How does an antibody grip a surface where acidic side chains, a lysine and aromatic rings lie side by side? It has to pair charges that water already accommodates while covering the oily patches between them. That is the problem posed by this site, formed from loops and helices of the endoribonuclease L-PSP of Cyanophyceae.

Target sequence: MPKRVVYAPDVAIPVKAYSQAIDTGSLVFCSGQLAYDAKNDAVFSESAAEQTDYLMQNIQVILDAAGLQLRDVVKTTIFLTDMNDFVSVNEVYARYFDLDPPARSTIGVNALAKGAKVEIEVIASRT

Starting antibody Fv: VH: EVQLVQSGAEVKKPGESLKISCKGSGNPRTNYYIGWVRQMPGKGLEWMGDIILFSSKTYYSEKFKVQVTISADKSISTAYLQWSSLKASDTAMYYCARENRGILLGYVYWGQGTLVTVSS VL: DIVMTQTPLSLSVTPGQPASISCRSSQSLLNSGGNNLLHWYLQKPGQSPQLLIYEASNRFEGVPDRFSGSGSGTDFTLKISRVEAEDVGVYYCMQYLFNPYTFGQGTKVEIK

Numbering runs sequentially along each chain. All structures here are computed, and the binding outcomes are predictions drawn from them, not measurements.

## Heavy-chain 52 and light-chain 98

What does heavy-chain I52F, together with light-chain F98Q, do to binding? Predicted binding improves, and this candidate becomes the running best. In CDR-H2, I52 rests against target F44, whereas phenylalanine also reaches target Y54, plausibly covering the aromatic patch more fully. Heavy-chain Y59 loses its contacts with target N40. Light-chain position 98 makes no lasting contact either way, but neither substitution can be credited alone.

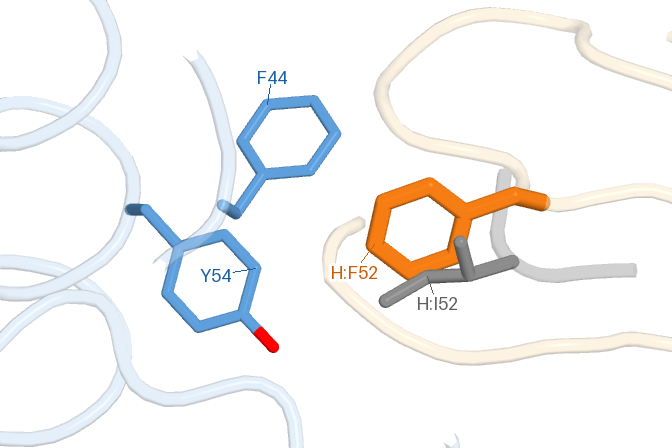
Heavy-chain I52F beside target F44 and Y54, with the old side chain gray, the new one orange and target residues blue. Throughout, dashed lines are the polar contacts of just the one model drawn; a bond that most other predictions lack is treated as absent in the text.

## Heavy-chain 98 and 102

Is binding diminished by heavy-chain R98Y/G102R? Yes, in the prediction. In CDR-H3, R98 forms a salt bridge with target D10, while G102 grazes that target loop. Losing the bridge may matter, but the candidate cannot be placed reliably, so its contacts are unknown.

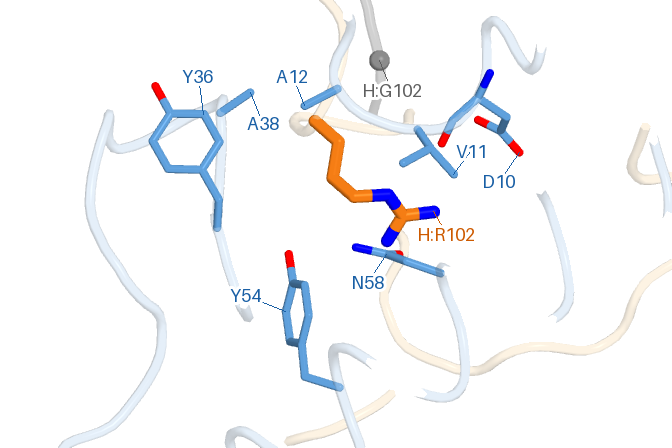
Heavy-chain G102R, laid onto the earlier design's pose, near target D10, V11 and A12.

## Heavy-chain 99 and 102

Does heavy-chain E99Y/G102L increase binding, decrease it or leave it unchanged? Computed binding decreases sharply. In the running best, E99 only brushes target D10 and K39, and G102 makes similarly faint contacts. Two bulkier side chains may disturb CDR-H3, though no dependable structure emerges to confirm it.

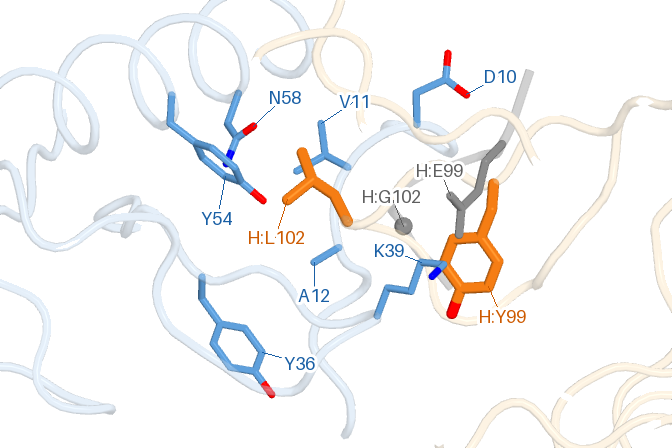
Heavy-chain E99Y/G102L near target D10, A12 and K39.

## Heavy-chain 103

With heavy-chain I103R, is binding tightened or loosened? Greatly tightened, by the look of the model, and the substitution is kept. Isoleucine lies against target I13, whereas arginine hydrogen-bonds to target Y7, and neighbouring heavy-chain R101 now meets target D10. A long side chain with a polar tip seems to suit this partly oily, partly polar loop.

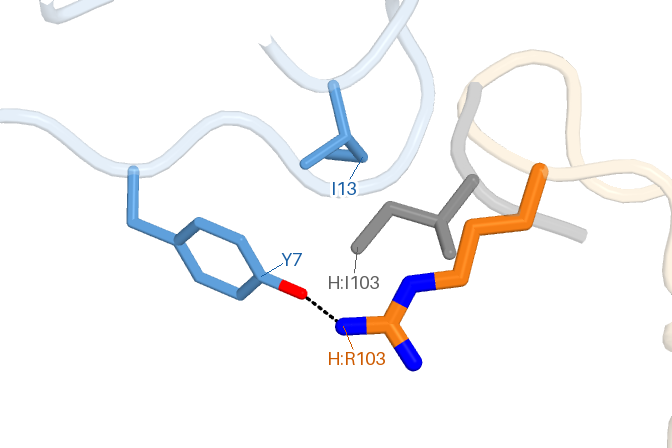
Heavy-chain I103R with target Y7 and I13.

## Proline at heavy-chain 101

How does heavy-chain R101P affect recognition? Predicted recognition suffers. Arginine forms a salt bridge with target D37 and hydrogen bonds with target Y54 and, through its backbone, D10. Proline touches target D37 and gains a backbone hydrogen bond with target A38, but it has neither a charge nor a hydrogen to donate, which probably costs more.

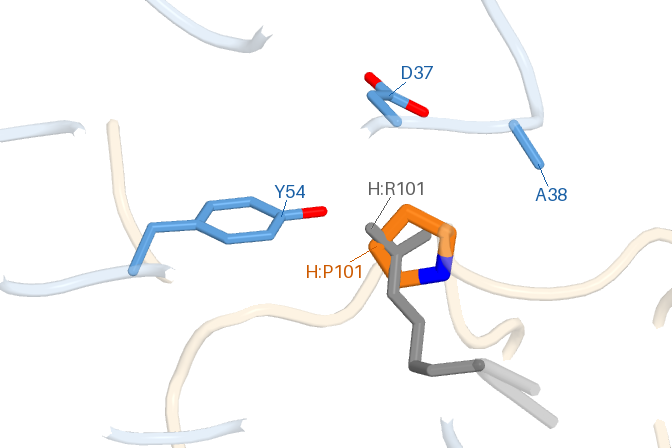
Heavy-chain R101P near target D37, A38 and Y54, with the old binder laid onto the new pose.

## Heavy-chain 108

What would you expect from heavy-chain V108D? Expect stronger binding, and the substitution is carried forward. Valine has no steady partner, and aspartate sits near the like charge of target D10, so the direct contact does not explain the gain. The effect may be indirect: heavy-chain N100 and R101 gain hydrogen bonds to the backbones of target D10 and A38, respectively.

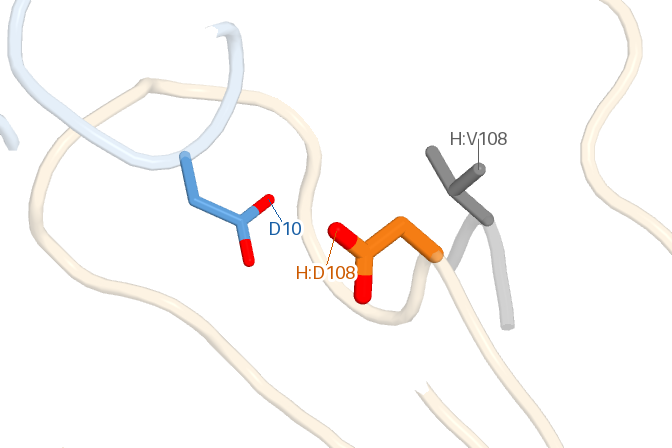
Heavy-chain V108D with target D10.

## Phenylalanine at heavy-chain 101

How would you characterise heavy-chain R101F? It is strongly unfavourable to predicted binding. The ring lies against target D37 and Y54, but arginine's salt bridge to D37 and backbone bond to target A38 disappear. Nonpolar bulk appears a poor exchange for charge beside an aspartate.

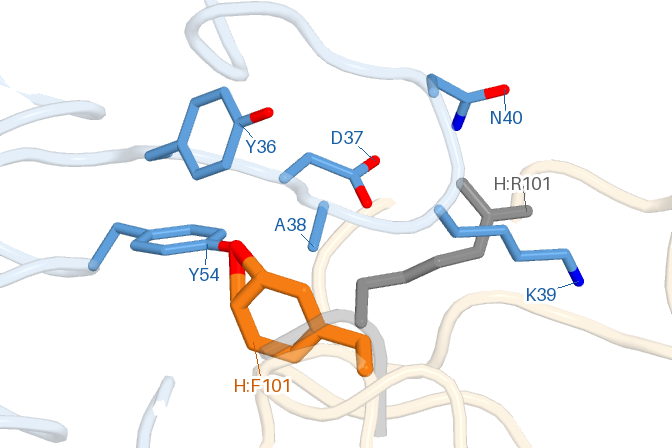
Heavy-chain R101F near target D37, A38, K39 and Y54.

## Heavy-chain 30 and 98

Does heavy-chain T30Q/R98N diminish binding? Yes, modelled binding falls steeply. In CDR-H1, T30 hydrogen-bonds to target Q57 through both backbone and side chain, while R98 pairs with target D10. The new complex is too uncertain to read. Both candidates that replace R98 fare worse, which suggests its bridge matters, though neither isolates it.

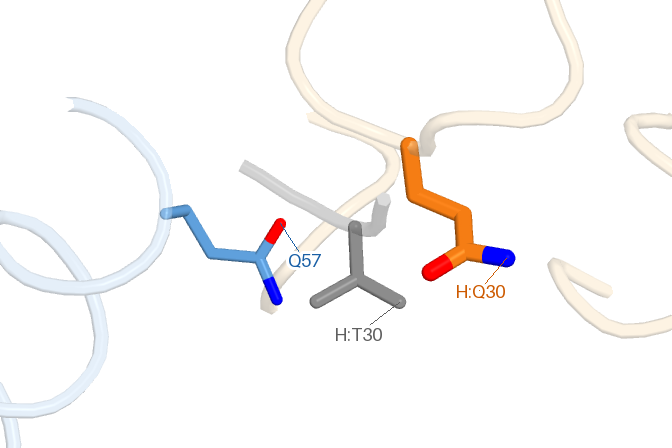
Heavy-chain T30Q with target Q57.

## Heavy-chain 54 and 55

Does binding rise, fall or hold with heavy-chain F54L/S55N? Predicted binding rises, giving a new running best. Leucine gives up target F44 but stays against E50, D53 and Y54 on the target helix. Where serine had no stable contact, asparagine's amide hydrogen-bonds to target E50. Heavy-chain K74, in the framework, also gains a salt bridge with target D53. The helix's acids seem better partnered, though each substitution's share is unknown.

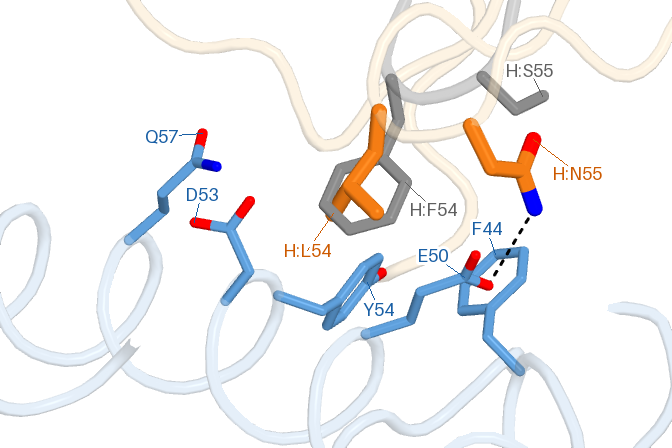
Heavy-chain F54L/S55N with target F44, E50, D53 and Y54.

## Light-chain 98

Does light-chain Q98E tighten or loosen binding? Seemingly neither, in the model, so glutamine stays. A carboxylate might pair with target K39, but both side chains only skim that lysine, and no salt bridge forms.

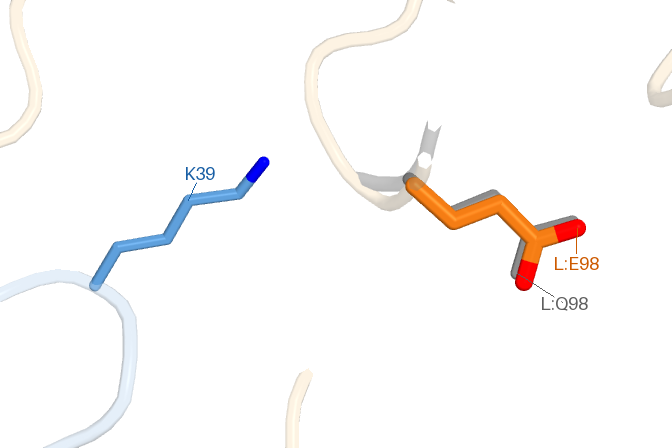
Light-chain Q98E with target K39.

## Heavy-chain 30

What happens to recognition with heavy-chain T30S? Computed recognition looks essentially the same, and threonine is retained. Serine preserves the backbone and side-chain hydrogen bonds to target Q57, suggesting that threonine's methyl group adds little.

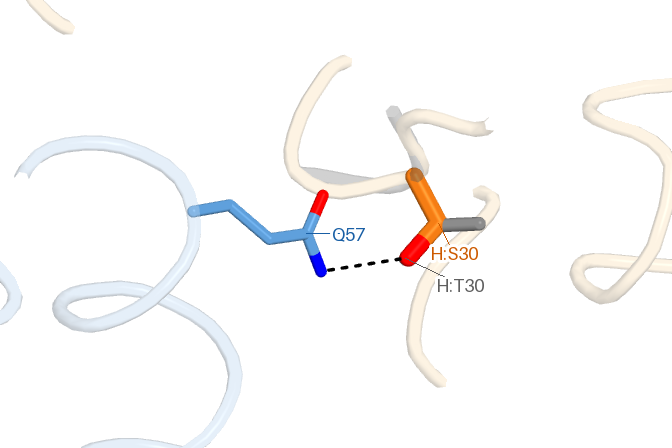
Heavy-chain T30S with target Q57.

## Heavy-chain 29

What should we expect of heavy-chain R29Y? Expect much weaker binding. Arginine both leans on target V61 and forms a salt bridge with target D10. Tyrosine keeps V61 and adds target Q57 and Q60, but loses the bridge. Broader packing apparently cannot replace that charge pair.

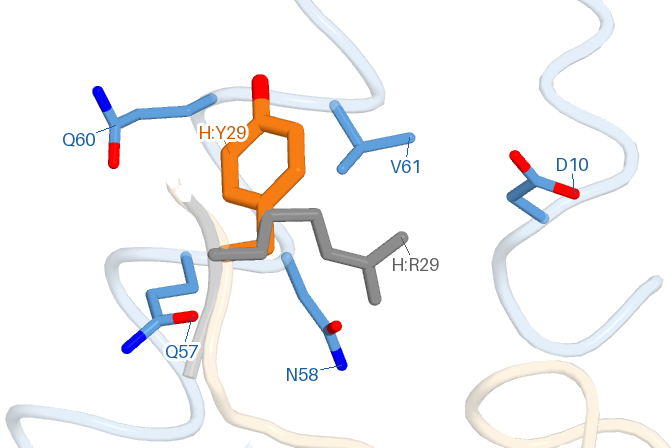
Heavy-chain R29Y near target D10, Q57, Q60 and V61.

## Glutamine at heavy-chain 101

What is the effect of heavy-chain R101Q? Predicted binding suffers badly. Arginine now lies against target D37, K39 and F44, with its bridge to D37 intact. Glutamine, shorter and neutral, scarcely reaches target Y36, D37, A38 and Y54, so polarity alone seems insufficient.

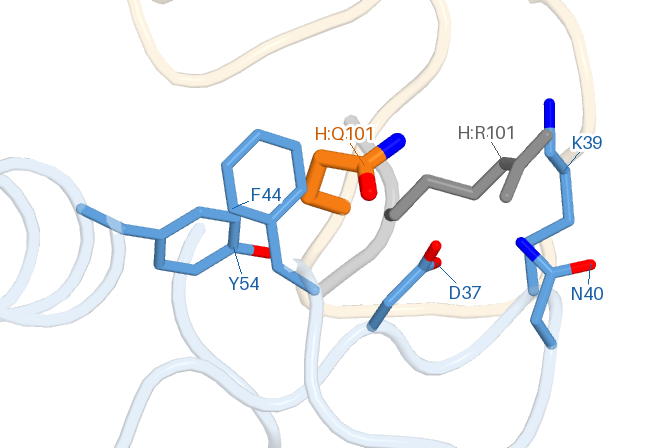
Heavy-chain R101Q near target D37, K39 and F44.

## Heavy-chain 102

Is binding diminished with heavy-chain G102Q? No, it is predicted to be about the same, and glycine stays. Where glycine hardly touches, glutamine fits against target V11, A12, Y54 and N58, hydrogen-bonding to N58 and the backbones of target A12 and Y36. Heavy-chain N100 loses a hydrogen bond to target D10. That loss, and the cost of stripping water from an amide, may cancel the gains.

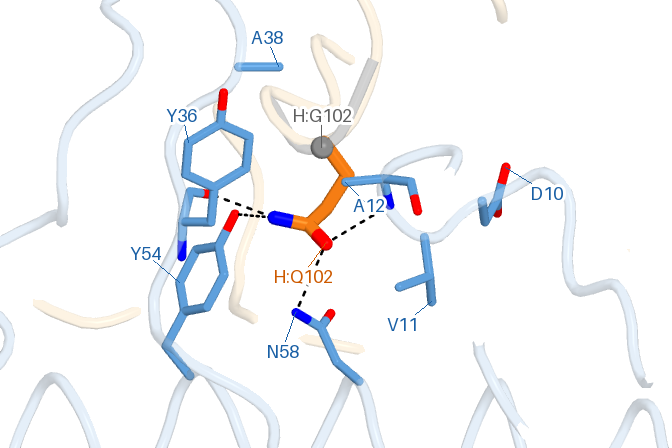
Heavy-chain G102Q among target V11, A12, Y36, Y54 and N58.

## Asparagine at heavy-chain 101

Is binding increased, decreased or unchanged by heavy-chain R101N? Modelled binding is greatly decreased. Asparagine keeps the backbone bond to target A38 and hydrogen-bonds to target D37 and Y54. Yet it lacks arginine's salt bridge and its contacts with target K39 and F44, again pointing to charge and reach.

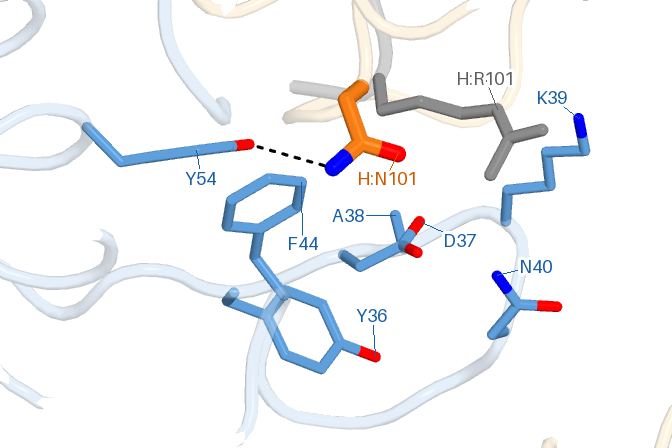
Heavy-chain R101N near target D37, A38 and Y54.

## Heavy-chain 52 and 101

With heavy-chain F52L/R101Y, does the grip tighten or loosen? It loosens greatly, by the look of the prediction. Leucine keeps target F44 but loses target Y54, and tyrosine holds none of arginine's contacts steadily. The other substitutions at heavy-chain 101 make it the likelier culprit, though leucine may contribute.

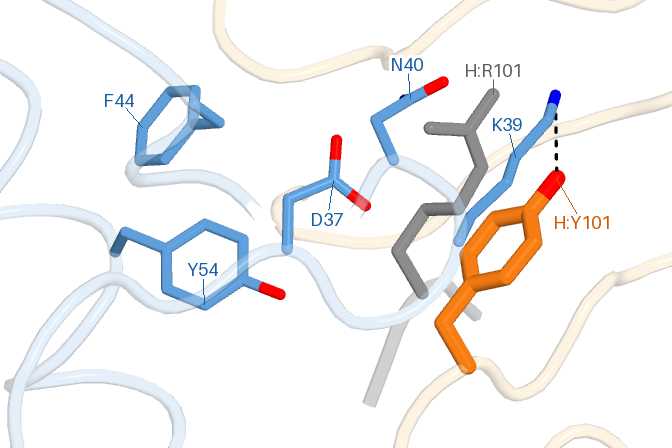
Heavy-chain R101Y near target D37, K39 and F44.

## The overall best

Which candidate ranks highest? It is the one carrying heavy-chain I52F/F54L/S55N/I103R/V108D and light-chain F98Q. Its predicted binding is far better than the start's, and its interface is modelled with confidence.

Its sequence: VH: EVQLVQSGAEVKKPGESLKISCKGSGNPRTNYYIGWVRQMPGKGLEWMGDIFLLNSKTYYSEKFKVQVTISADKSISTAYLQWSSLKASDTAMYYCARENRGRLLGYDYWGQGTLVTVSS VL: DIVMTQTPLSLSVTPGQPASISCRSSQSLLNSGGNNLLHWYLQKPGQSPQLLIYEASNRFEGVPDRFSGSGSGTDFTLKISRVEAEDVGVYYCMQYLQNPYTFGQGTKVEIK

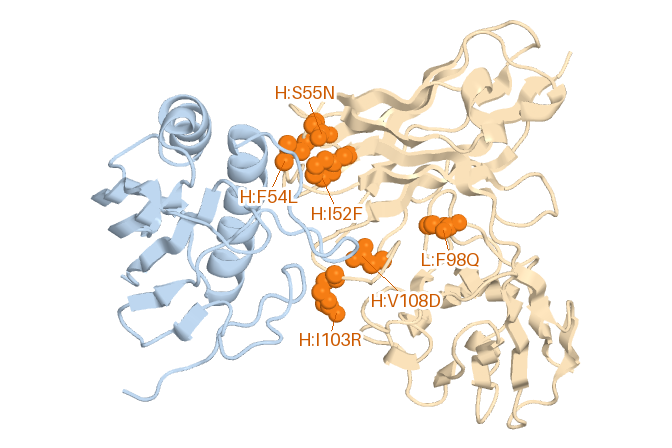
The whole final complex, with the target pale blue, the binder pale orange and side chains that differ from the start as orange spheres.

## What does this target want?

Above all, the predictions favour arginines facing the target's loop aspartates: heavy-chain R101 at D37, and heavy-chain R29 and, less certainly, R98 at D10. They also strongly favour arginine over isoleucine at heavy-chain 103, which in the final complex bonds to the backbone of target P9 and rests on target I13. Aspartate is preferred to valine at heavy-chain 108, for unclear reasons.

On evidence from paired substitutions, they favour an aromatic ring at heavy-chain 52 over target F44 and Y54, with leucine at heavy-chain 54 and asparagine at 55 beside target E50. Either threonine or serine at heavy-chain 30 serves target Q57. Heavy-chain N31 bonds to the same helix, and light-chain Y96 and Y101 hold target K39, though these positions are untested.

The predictions argue against trading heavy-chain R29 or R101 for a neutral residue, even one that makes fresh contacts, and against adding bulk at heavy-chain 99 and 102 together. At this site they favour keeping the arginine salt bridges over simply touching more of the target.